User: How can an antibody grip a site where exposed leucine, phenylalanine and isoleucine side chains lie among charges and small polar groups? The target is a Cro/CI family transcriptional regulator from Enterococcus faecalis.

Target sequence: MESRLLFLRIKNNYTQSFVSNYIHCSQSAYSRYESGATMVPVDILVKLSLLYSTSVDYILCLTDNPECYTKLNCITISNRK

Starting antibody Fv: VH: QVQLQESGPGLVKPSETLSLTCTVSGFSVSNTQWHWVRQAPGKGLEWLGVILGDGSQFYNTPFTSRLTISVDTSKNQFSLKLSSVTAADTAVYYCARSRAAALLHWGQGTLVTVSS VL: EIVLTQSPDFQSVTPKEKVTITCRASQSVNGTLHWYQQKPDQSPKLLIKHASQLESGIPSRFSGSGSGTDFTLTINSLEAEDAATYYCQQNANLPLTFGQGTKLEIK

Computed backbone of the complex, before any changes:
């Protein structure tokens, strides 16, 4: 399955180390997710959709629309904001 | 069956703009990634850039000021324009589709010669 | 930019022999390394994706291995039709880069 993970990371000027730390996995595991060498677990896709403020469908190339479906669907409970 | 076909002029004068179109059949240009790669005669492969189905573009560093890649979803095509060409831009130009980060589908390639 | 260096640049080989081509990356690409075959006057053809995954329709005599910075393409029992130039390619980071190529000739 195709993904936009490489392009989203580069667009945001993130390193693989930064993203892997965000989702709490090794850099090697994230690298395999990003390249498509390993299937991305659903909980990790949700975390990445939050990191990039986009939908899982956009990450997986199921749509060309980068917007979340709604702000509520893409927002977690904020403890400060 | 996915097929990619490059088209455009085979001869371009120095300082002018090289313009190529890739026509895609058997697959939509939407929701995937489209690349241009070139190969100078007798040389290796050089990645030029990629366009995503949403129009987002990423270019190889030496080309950022000269290269434009675009997509036309209504014609199921994507295109390359390379401005201010020199003899160093003489190459076979390939369009390609990536899947899972690998370049899976390639066009046949078209030779573009930059010459007076 | 990640530089890929292949070895050897050229090799003349006998049919049925085992051939090994290496690709070394200037920094880790983990497993995001692909191999292509290009015959004269043809487009490149994907052989191996993600270091070791054989693409559909590619003969099982082709295999890939490696991770991090050091990768190998192996052709077991070389066939005459395998005479071509072979390229490695990474997309762990942009820009995408290719190795300089390894040309194999038969006999």
């Amino acid at each position: 399955m195709e993904s936009r993970l490489l392009f989203l990371r580069i667009k945001n000027n993130y390193t693989q180390s930064f993203v892997s730390n965000y989702i709490h996995c090794s850099q090697s595991a994230y690298s395999r997710y990003e390249s498509g060498a390993t299937m991305v677990p659903v909980d990790i896709l949700v975390k990445l959709s939050l990191l990039y403020s986009t939908s899982v469908d956009y990450i997986l190339c199921l749509t060309d629309n980068p917007e979340c479906y709604t702000k509520l669907n893409c927002i977690t409970i904020s403890n400060r904001k | 069956q996915v097929q990619l076909q490059e088209s455009g002029p085979g001869l371009v004068k120095p300082s002018e703009t090289l313009s190529l179109t890739c026509t895609v059949s058997g697959f939509s240009v939407s929701n995937t990634q489209w690349h241009w790669v070139r190969q100078a005669p007798g040389k290796g492969l050089e990645w030029l850039g990629v366009i995503l189905g949403d129009g987002s573009q990423f270019y190889n560093t030496p080309f950022t000021s000269r290269l434009t890649i675009s997509v036309d979803t209504s014609k199921n095509q994507f295109s390359l324009k390379l401005s201010s060409v020199t003899a160093a831009d003489t190459a076979v130009y390939y369009c390609a589709r990536s899947r899972a980060a690998a370049l899976l589908h390639w066009g046949q390639g078209t030779l573009v010669t930059v010459s007076s | 930019e990640i530089v890929l260096t292949q070895s050897p640049d050229f090799q003349s080989v006998t049919p049925k022999e085992k051939v090994t081509i290496t690709c070394r990356a200037s920094q880790s690409v983990n497993g995001t390394l692909h191999w292509y075959q290009q015959k004269p006057d043809q487009s490149p053809k994907l052989l191996i994706k993600h270091a070791s995954q054989l693409e559909s329709g590619i003969p099982s005599r082709f295999s890939g291995s490696g991770s991090g910075t050091d990768f190998t393409l192996t052709i077991n029992s070389l066939e005459a039709e395998d005479a071509a130039t072979y390229y490695c390619q990474q997309n762990a980071n942009l820009p995408l880069t290719f190795g300089q190529g390894t040309k194999l000739e038969i006999k």

Advisor: It has to cover the greasy patch while finding partners for the polar groups it takes out of water. Every structure and binding outcome here is computed, with nothing measured. HC and LC mark the antibody's heavy and light chains, each numbered sequentially, and residues without a chain label belong to the target. Each candidate is compared with the template, the best design so far.

User: How does HC p.Thr32Gly stack up against the starting design?

Advisor: Behind it in predicted binding. In CDR-H1, HC Thr32 hydrogen-bonds to target Glu2. Glycine has no hydroxyl and loosens the backbone. Either could matter, but the candidate cannot be placed reliably on the target.

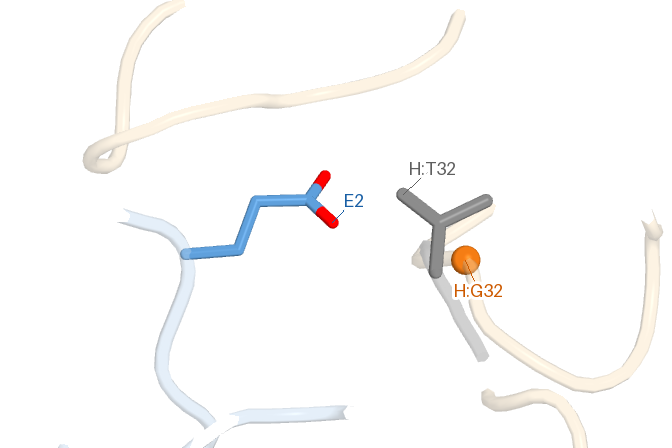
HC p.Thr32Gly beside target Glu2, with the old side chain gray, the new one orange and target residues blue. In every panel, a dashed line is a polar contact in that particular model; only those that persist from model to model count as bonds in the text.

User: Does HC p.Asp54His do anything to binding?

Advisor: Yes, it is predicted to weaken it. HC Asp54 in CDR-H2 hydrogen-bonds to Tyr58 and rests against both Tyr58 and Asp64. A bulkier ring may fit poorly there, though no trustworthy pose shows how.

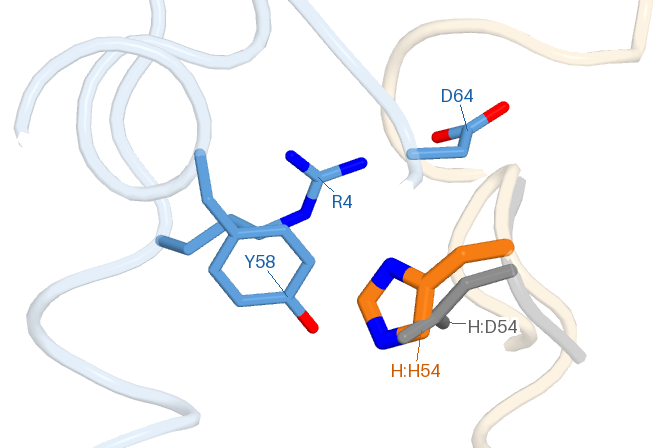
HC p.Asp54His laid onto the template's pose, with target Arg4, Tyr58 and Asp64.

User: Summarise the effect of LC p.Thr32Ile.

Advisor: Reduced binding is predicted. LC Thr32 in CDR-L1 sits against Ser35. Isoleucine is larger and lacks a hydroxyl, plausibly a poor match for that polar neighbour, but its contacts remain uncertain.

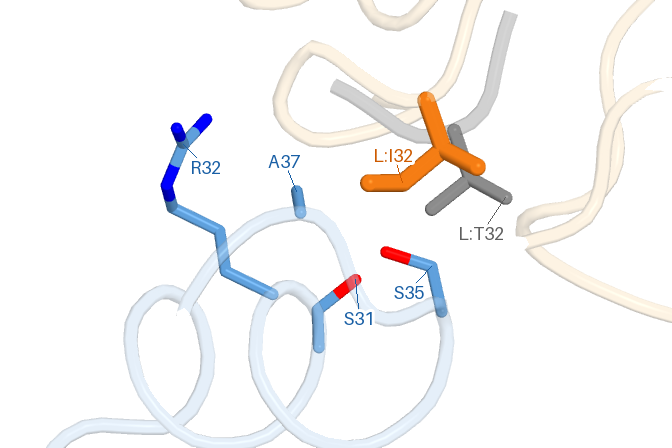
LC p.Thr32Ile with target Ser31, Arg32, Ser35 and Ala37.

User: How does a candidate combining HC p.Asn31His, p.Gln33Met, p.Gly53Asp and p.Ser98Thr compare?

Advisor: It is predicted to fall behind. In the template, HC Asn31 lies against Thr63 and hydrogen-bonds with Asp64, while HC Gln33 meets Phe7. HC Gly53 and HC Ser98 only graze Asp64 and Glu2, respectively. A new carboxylate near Asp64 might be repelled, but the pose is unresolved and no single replacement can be blamed.

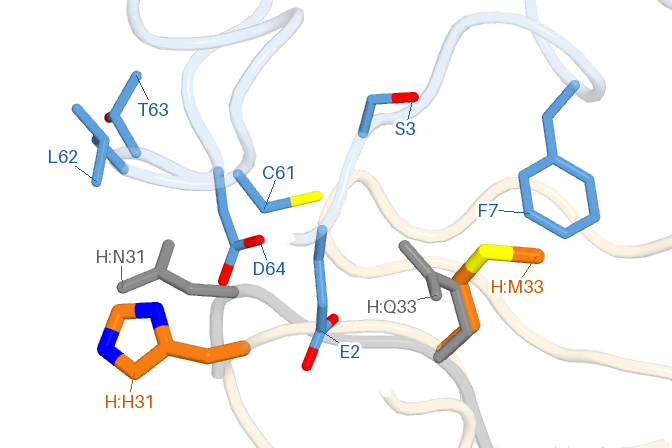
HC p.Gln33Met and p.Asn31His laid onto the template's pose, near target Glu2, Phe7, Thr63 and Asp64.

User: Does binding change with HC p.Gly53Asp and p.Phe58Gln plus LC p.Val29Ile and p.Leu94Met?

Advisor: Yes, it is expected to weaken. HC Phe58 covers Phe7, Ile10 and Lys11, and LC Leu94 covers Leu6, Phe7 and Ile10, whereas LC Val29 only brushes Ser31. Disturbing that hydrophobic cover could be costly, as could the acid at HC 53. This candidate has no dependable pose, and the causes cannot be separated.

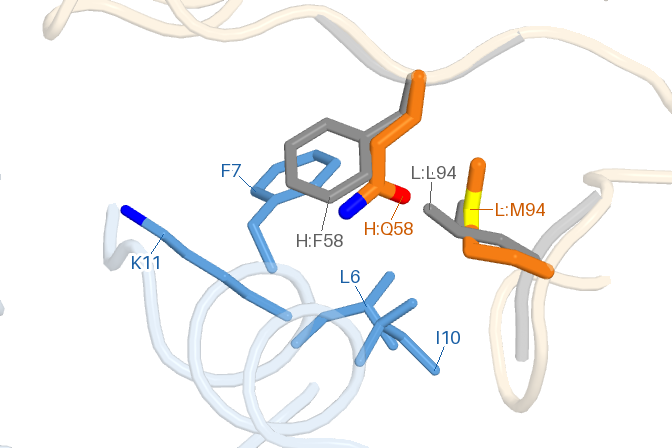
HC p.Phe58Gln and LC p.Leu94Met laid onto the template's pose, with target Leu6, Phe7, Ile10 and Lys11.

User: What is the consequence of LC p.Gly31Glu?

Advisor: Enhanced binding, by prediction. The CDR-L1 glycine has no lasting contact, while glutamate forms a salt bridge with Arg32. Neighbouring LC Asn30 also gains a hydrogen bond to Gln27. Pairing with an available positive charge probably explains the gain, and this candidate becomes the template.

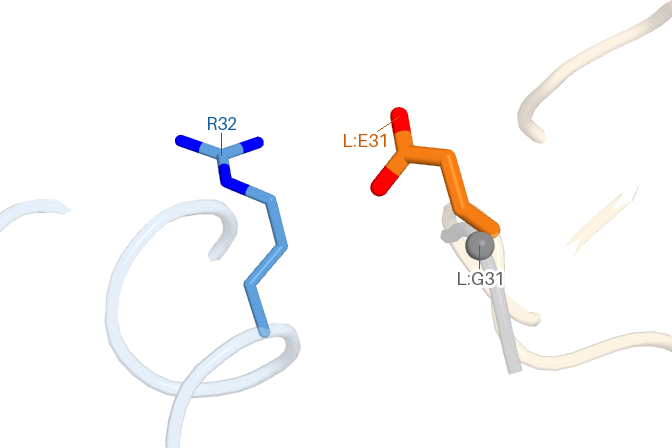
LC p.Gly31Glu with target Arg32.

User: Where does HC p.Gly53Ala stand against that template?

Advisor: Behind it, as modelled. Either residue in this CDR-H2 position only skims Arg4 and Asp64, but with alanine, HC Asn31 loses its Thr63 packing and its hydrogen bonds with Asp64. The added methyl may shift the adjacent loops.

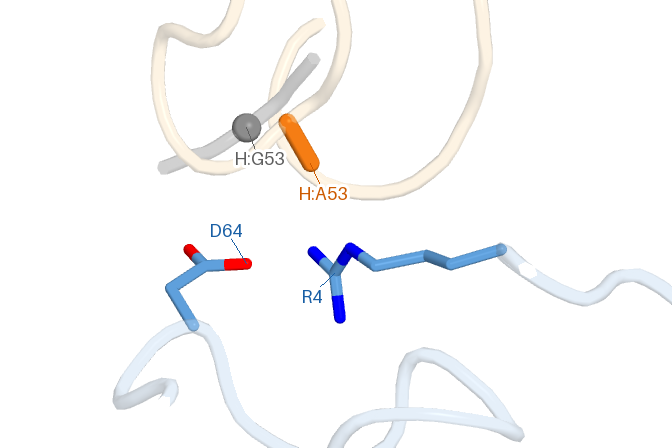
HC p.Gly53Ala with target Arg4 and Asp64.

User: Does HC p.Ala100Asn make any difference?

Advisor: Yes, predicted binding strengthens. In CDR-H3, alanine scarcely reaches Ser35, whereas asparagine settles against Gly36. LC Thr32 gains a hydrogen bond to Ser31, although HC Ala101 leaves Ser35. A somewhat longer, polar side chain seems to suit this helix end, and the template now carries it.

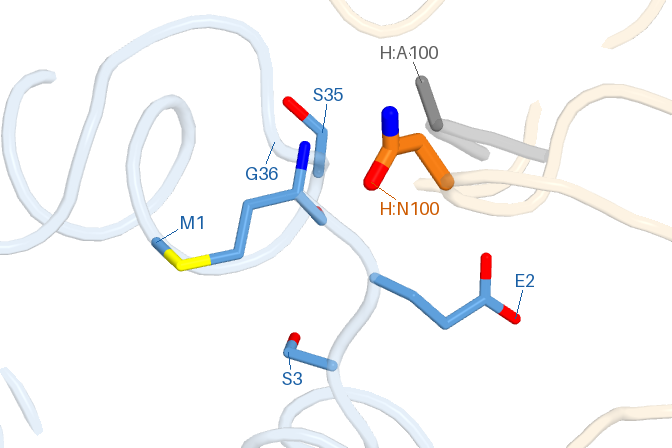
HC p.Ala100Asn with target Glu2, Ser3, Ser35 and Gly36.

User: Sum up what HC p.Gln33Met does on its own.

Advisor: Computed binding is essentially unaltered. In this template, HC Gln33 hydrogen-bonds to Glu2 and the Ser3 backbone while touching Phe7. Methionine instead lies against Arg4, Phe7 and Cys61. HC Ala101 regains Ser35, and LC Thr32 loses its Ser31 bond. Added packing appears to offset lost hydrogen bonds, and the template keeps glutamine.

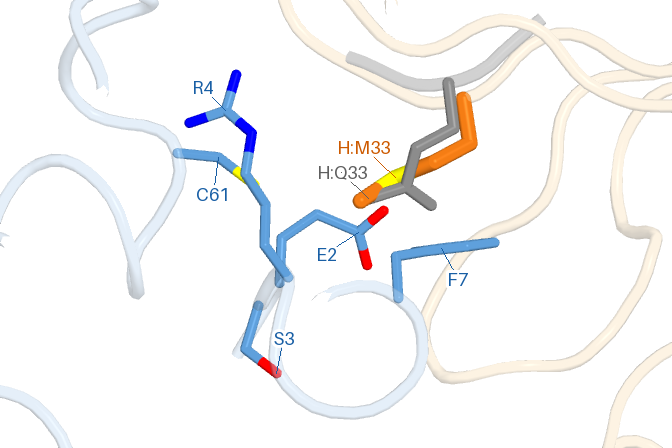
HC p.Gln33Met with target Glu2, Ser3, Arg4, Phe7 and Cys61.

User: How does HC p.Asn100Gly measure up?

Advisor: It trails the template in predicted binding. Packing against Gly36 gives way to a faint touch on Ser35. HC Ala101 recovers Ser35, but HC Phe58 loses Lys11 and LC Thr32 loses its Ser31 bond. A more flexible loop without the amide may support the surrounding interface less well.

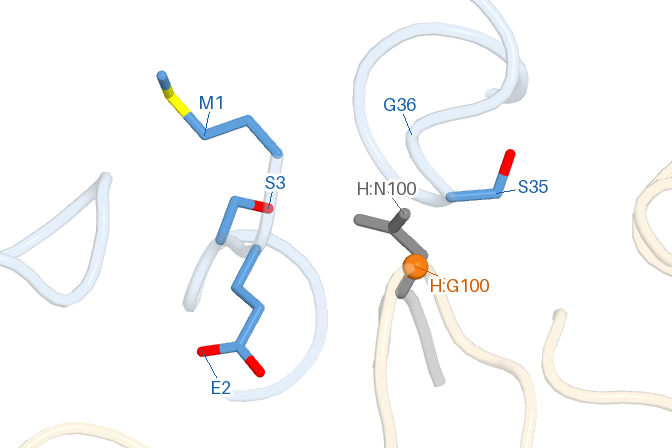
HC p.Asn100Gly with target Glu2, Ser3, Ser35 and Gly36.

User: Does HC p.Gly53Ala affect binding now that HC Asn100 is present?

Advisor: Yes, it is predicted to weaken it greatly. The marginal contacts with Arg4 and Asp64 persist, and HC Asn31 again lets go of Thr63 and Asp64. The same loss in both backgrounds suggests that this loop needs glycine's small size or backbone freedom.

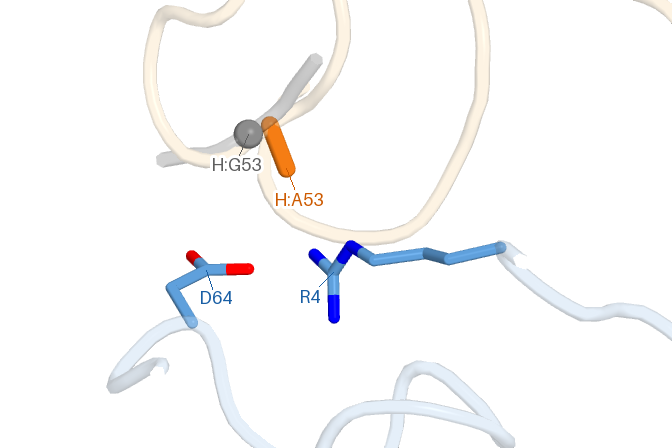
HC p.Gly53Ala beside target Arg4 and Asp64.

User: What follows from HC p.Asp54Glu, p.Phe58Gln and p.Asn100Gln together with LC p.Glu31Asp?

Advisor: Sharply reduced binding is predicted. The replaced residues supply the Tyr58 hydrogen bond, aromatic cover over Phe7 and Ile10, the Gly36 contact and the Arg32 salt bridge. Most of these replacements keep the functional group but alter its reach, which can misalign polar contacts. No reliable pose emerges, and their individual costs are unknown.

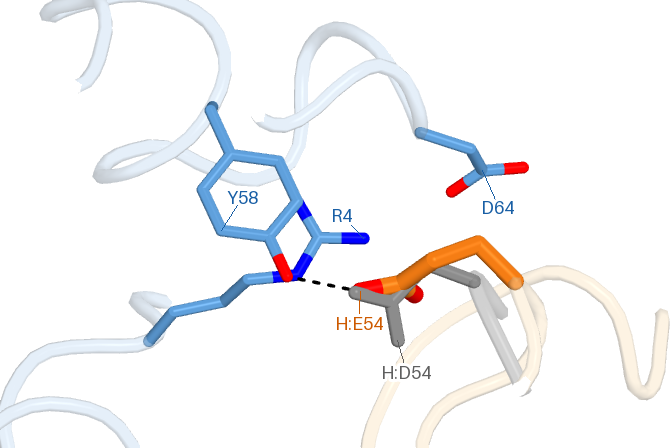
HC p.Asp54Glu with target Arg4, Tyr58 and Asp64.

User: How does HC p.Gln33Tyr fare against the template?

Advisor: It comes out behind in the predictions. Tyrosine keeps the Ser3 backbone bond and leans on Ser3, but gives up Glu2 and Phe7. HC Leu52, HC Ser56 and HC Ala101 pick up Arg4, Phe7 and Ser35, respectively, yet HC Asn31 loses Thr63 and Asp64. The rigid ring may displace CDR-H1 where flexible glutamine or methionine fits.

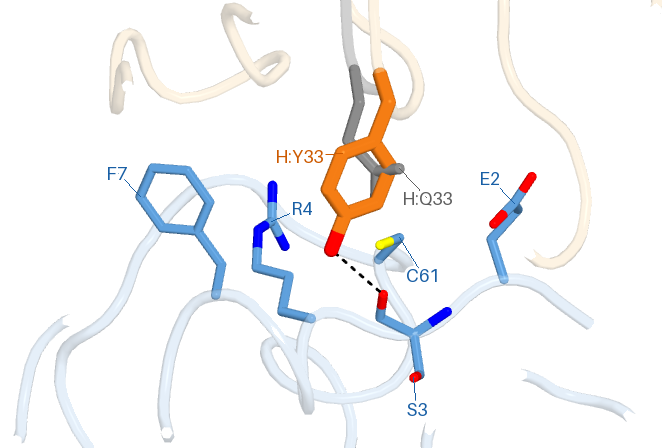
HC p.Gln33Tyr with target Glu2, Ser3, Arg4, Phe7 and Cys61.

User: Do HC p.Gln33Met, p.Ala101Thr and p.Ala102Lys with LC p.Asn91Gly change anything?

Advisor: Yes, together they strengthen modelled binding, and all enter the template. HC Met33 trades glutamine's hydrogen bonds for packing against Glu2 and retains Phe7. HC Thr101 reaches Ser35, where alanine has no stable contact. HC 102 still has no consistent partner, and LC 91 goes from grazing Leu6 and Ser35 to grazing only Leu6.

Nearby, HC Leu52 gains Arg4, HC Arg99 meets Glu2, and HC Asn100 hydrogen-bonds to Ser3. A closer fit around the target's N-terminus may be responsible. Methionine alone is roughly neutral, so the gain seems to need at least one of the other replacements.

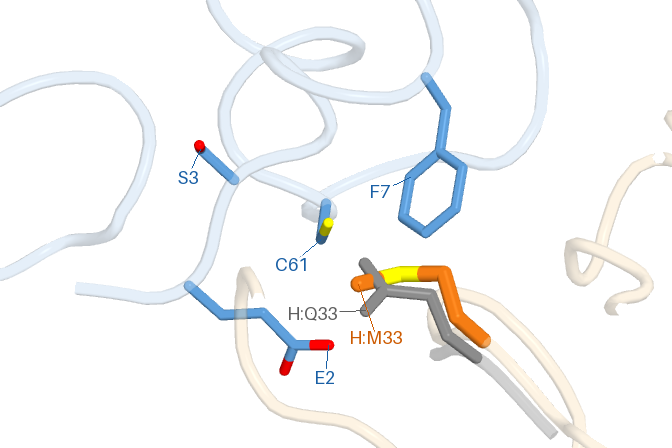
HC p.Gln33Met with target Glu2, Ser3, Phe7 and Cys61.

User: Summarise HC p.Asn31Leu, p.Asp54His and p.Phe58Tyr combined with LC p.Asn30Tyr.

Advisor: Greatly reduced binding is expected. HC Leu31 keeps Thr63 but exchanges the Asp64 hydrogen bonds for a backbone bond to Arg4. HC His54 holds Tyr58 but loses Asp64, and HC Tyr58 retains only Ile10. LC Tyr30 spreads over Gln27, Ser28 and Ser31, keeping the hydrogen bond to Gln27 but not to Ser31.

HC Met33 and LC Leu94 also leave Phe7, and HC Thr32 loses Glu2. New contacts from HC Ser30, HC Ser56 and HC Gln57 apparently cannot compensate. Poorer cover of Phe7 is a plausible cause, though no replacement is isolated.

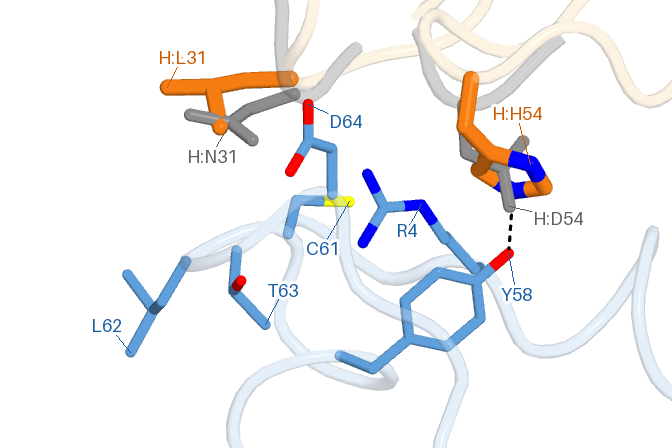
HC p.Asn31Leu and p.Asp54His with target Arg4, Tyr58, Thr63 and Asp64.

User: How does HC p.Asn100Lys stack up?

Advisor: Behind the template, by prediction. Asparagine now lies against Glu2 and Ser35 and hydrogen-bonds to Ser3, while lysine rests on Gly36 without pairing with Glu2. HC Met33 gains Arg4, but the bonds from HC Thr32 to Glu2 and LC Thr32 to Ser31 disappear. Reaching Gly36 is evidently not enough, and a compact amide seems to fit better.

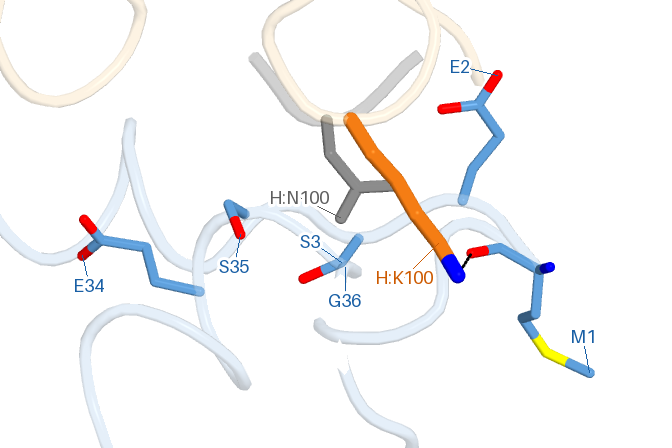
HC p.Asn100Lys with target Glu2, Ser3, Glu34, Ser35 and Gly36.

User: Does LC p.Ala92Val do anything to binding at all?

Advisor: Not really, it is predicted to be neutral. Both residues hydrogen-bond to Arg9 through the CDR-L3 backbone, which probably explains the tolerance. HC Thr101 gains contact with Leu6 as LC Leu94 loses it. The template keeps alanine.

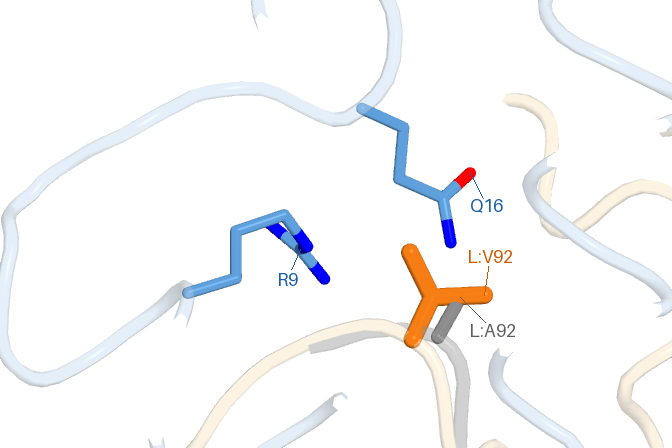
LC p.Ala92Val with target Arg9 and Gln16.

User: Which candidate ranks highest overall?

Advisor: The one carrying HC p.Gln33Met, p.Ala100Asn, p.Ala101Thr and p.Ala102Lys with LC p.Gly31Glu and p.Asn91Gly. Its predicted binding is far better than the starting design's, and its interface is modelled with confidence.

Its sequence: VH: QVQLQESGPGLVKPSETLSLTCTVSGFSVSNTMWHWVRQAPGKGLEWLGVILGDGSQFYNTPFTSRLTISVDTSKNQFSLKLSSVTAADTAVYYCARSRNTKLLHWGQGTLVTVSS VL: EIVLTQSPDFQSVTPKEKVTITCRASQSVNETLHWYQQKPDQSPKLLIKHASQLESGIPSRFSGSGSGTDFTLTINSLEAEDAATYYCQQGANLPLTFGQGTKLEIK

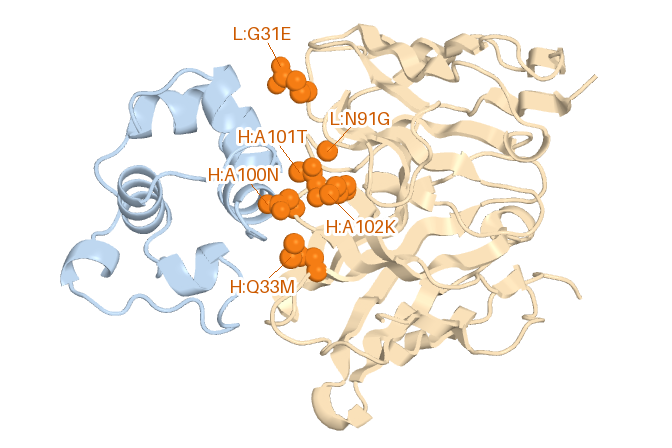
The whole final complex, with the target pale blue, the binder pale orange and side chains that differ from the start as orange spheres.

User: What does this target want from a binder?

Advisor: The predictions favor hydrophobic cover over Leu6, Phe7 and Ile10, supplied by HC Met33, HC Val50, HC Leu52, HC Phe58 and LC Leu94. At HC 33, flexible glutamine does about as well as methionine in the direct comparison.

Around that patch they favor complementary charges, with LC Glu31 facing Arg32 and HC Arg97 facing Glu2. Short polar side chains complete the rim: HC Asn31 for Asp64, HC Thr32 for Glu2, HC Asp54 for Tyr58, HC Asn100 for Ser3, and LC Asn30 and LC Thr32 for Ser31. LC 92 works through its backbone and accepts alanine or valine.

They favor keeping glycine at HC 53 and avoiding tyrosine at HC 33, histidine at HC 54, glycine at HC 32, isoleucine at LC 32, and glycine or lysine at HC 100. They also disfavor combinations that uncover Phe7, and any replacement that pulls HC Asn31 away from Thr63 and Asp64, even when its own contacts look unchanged.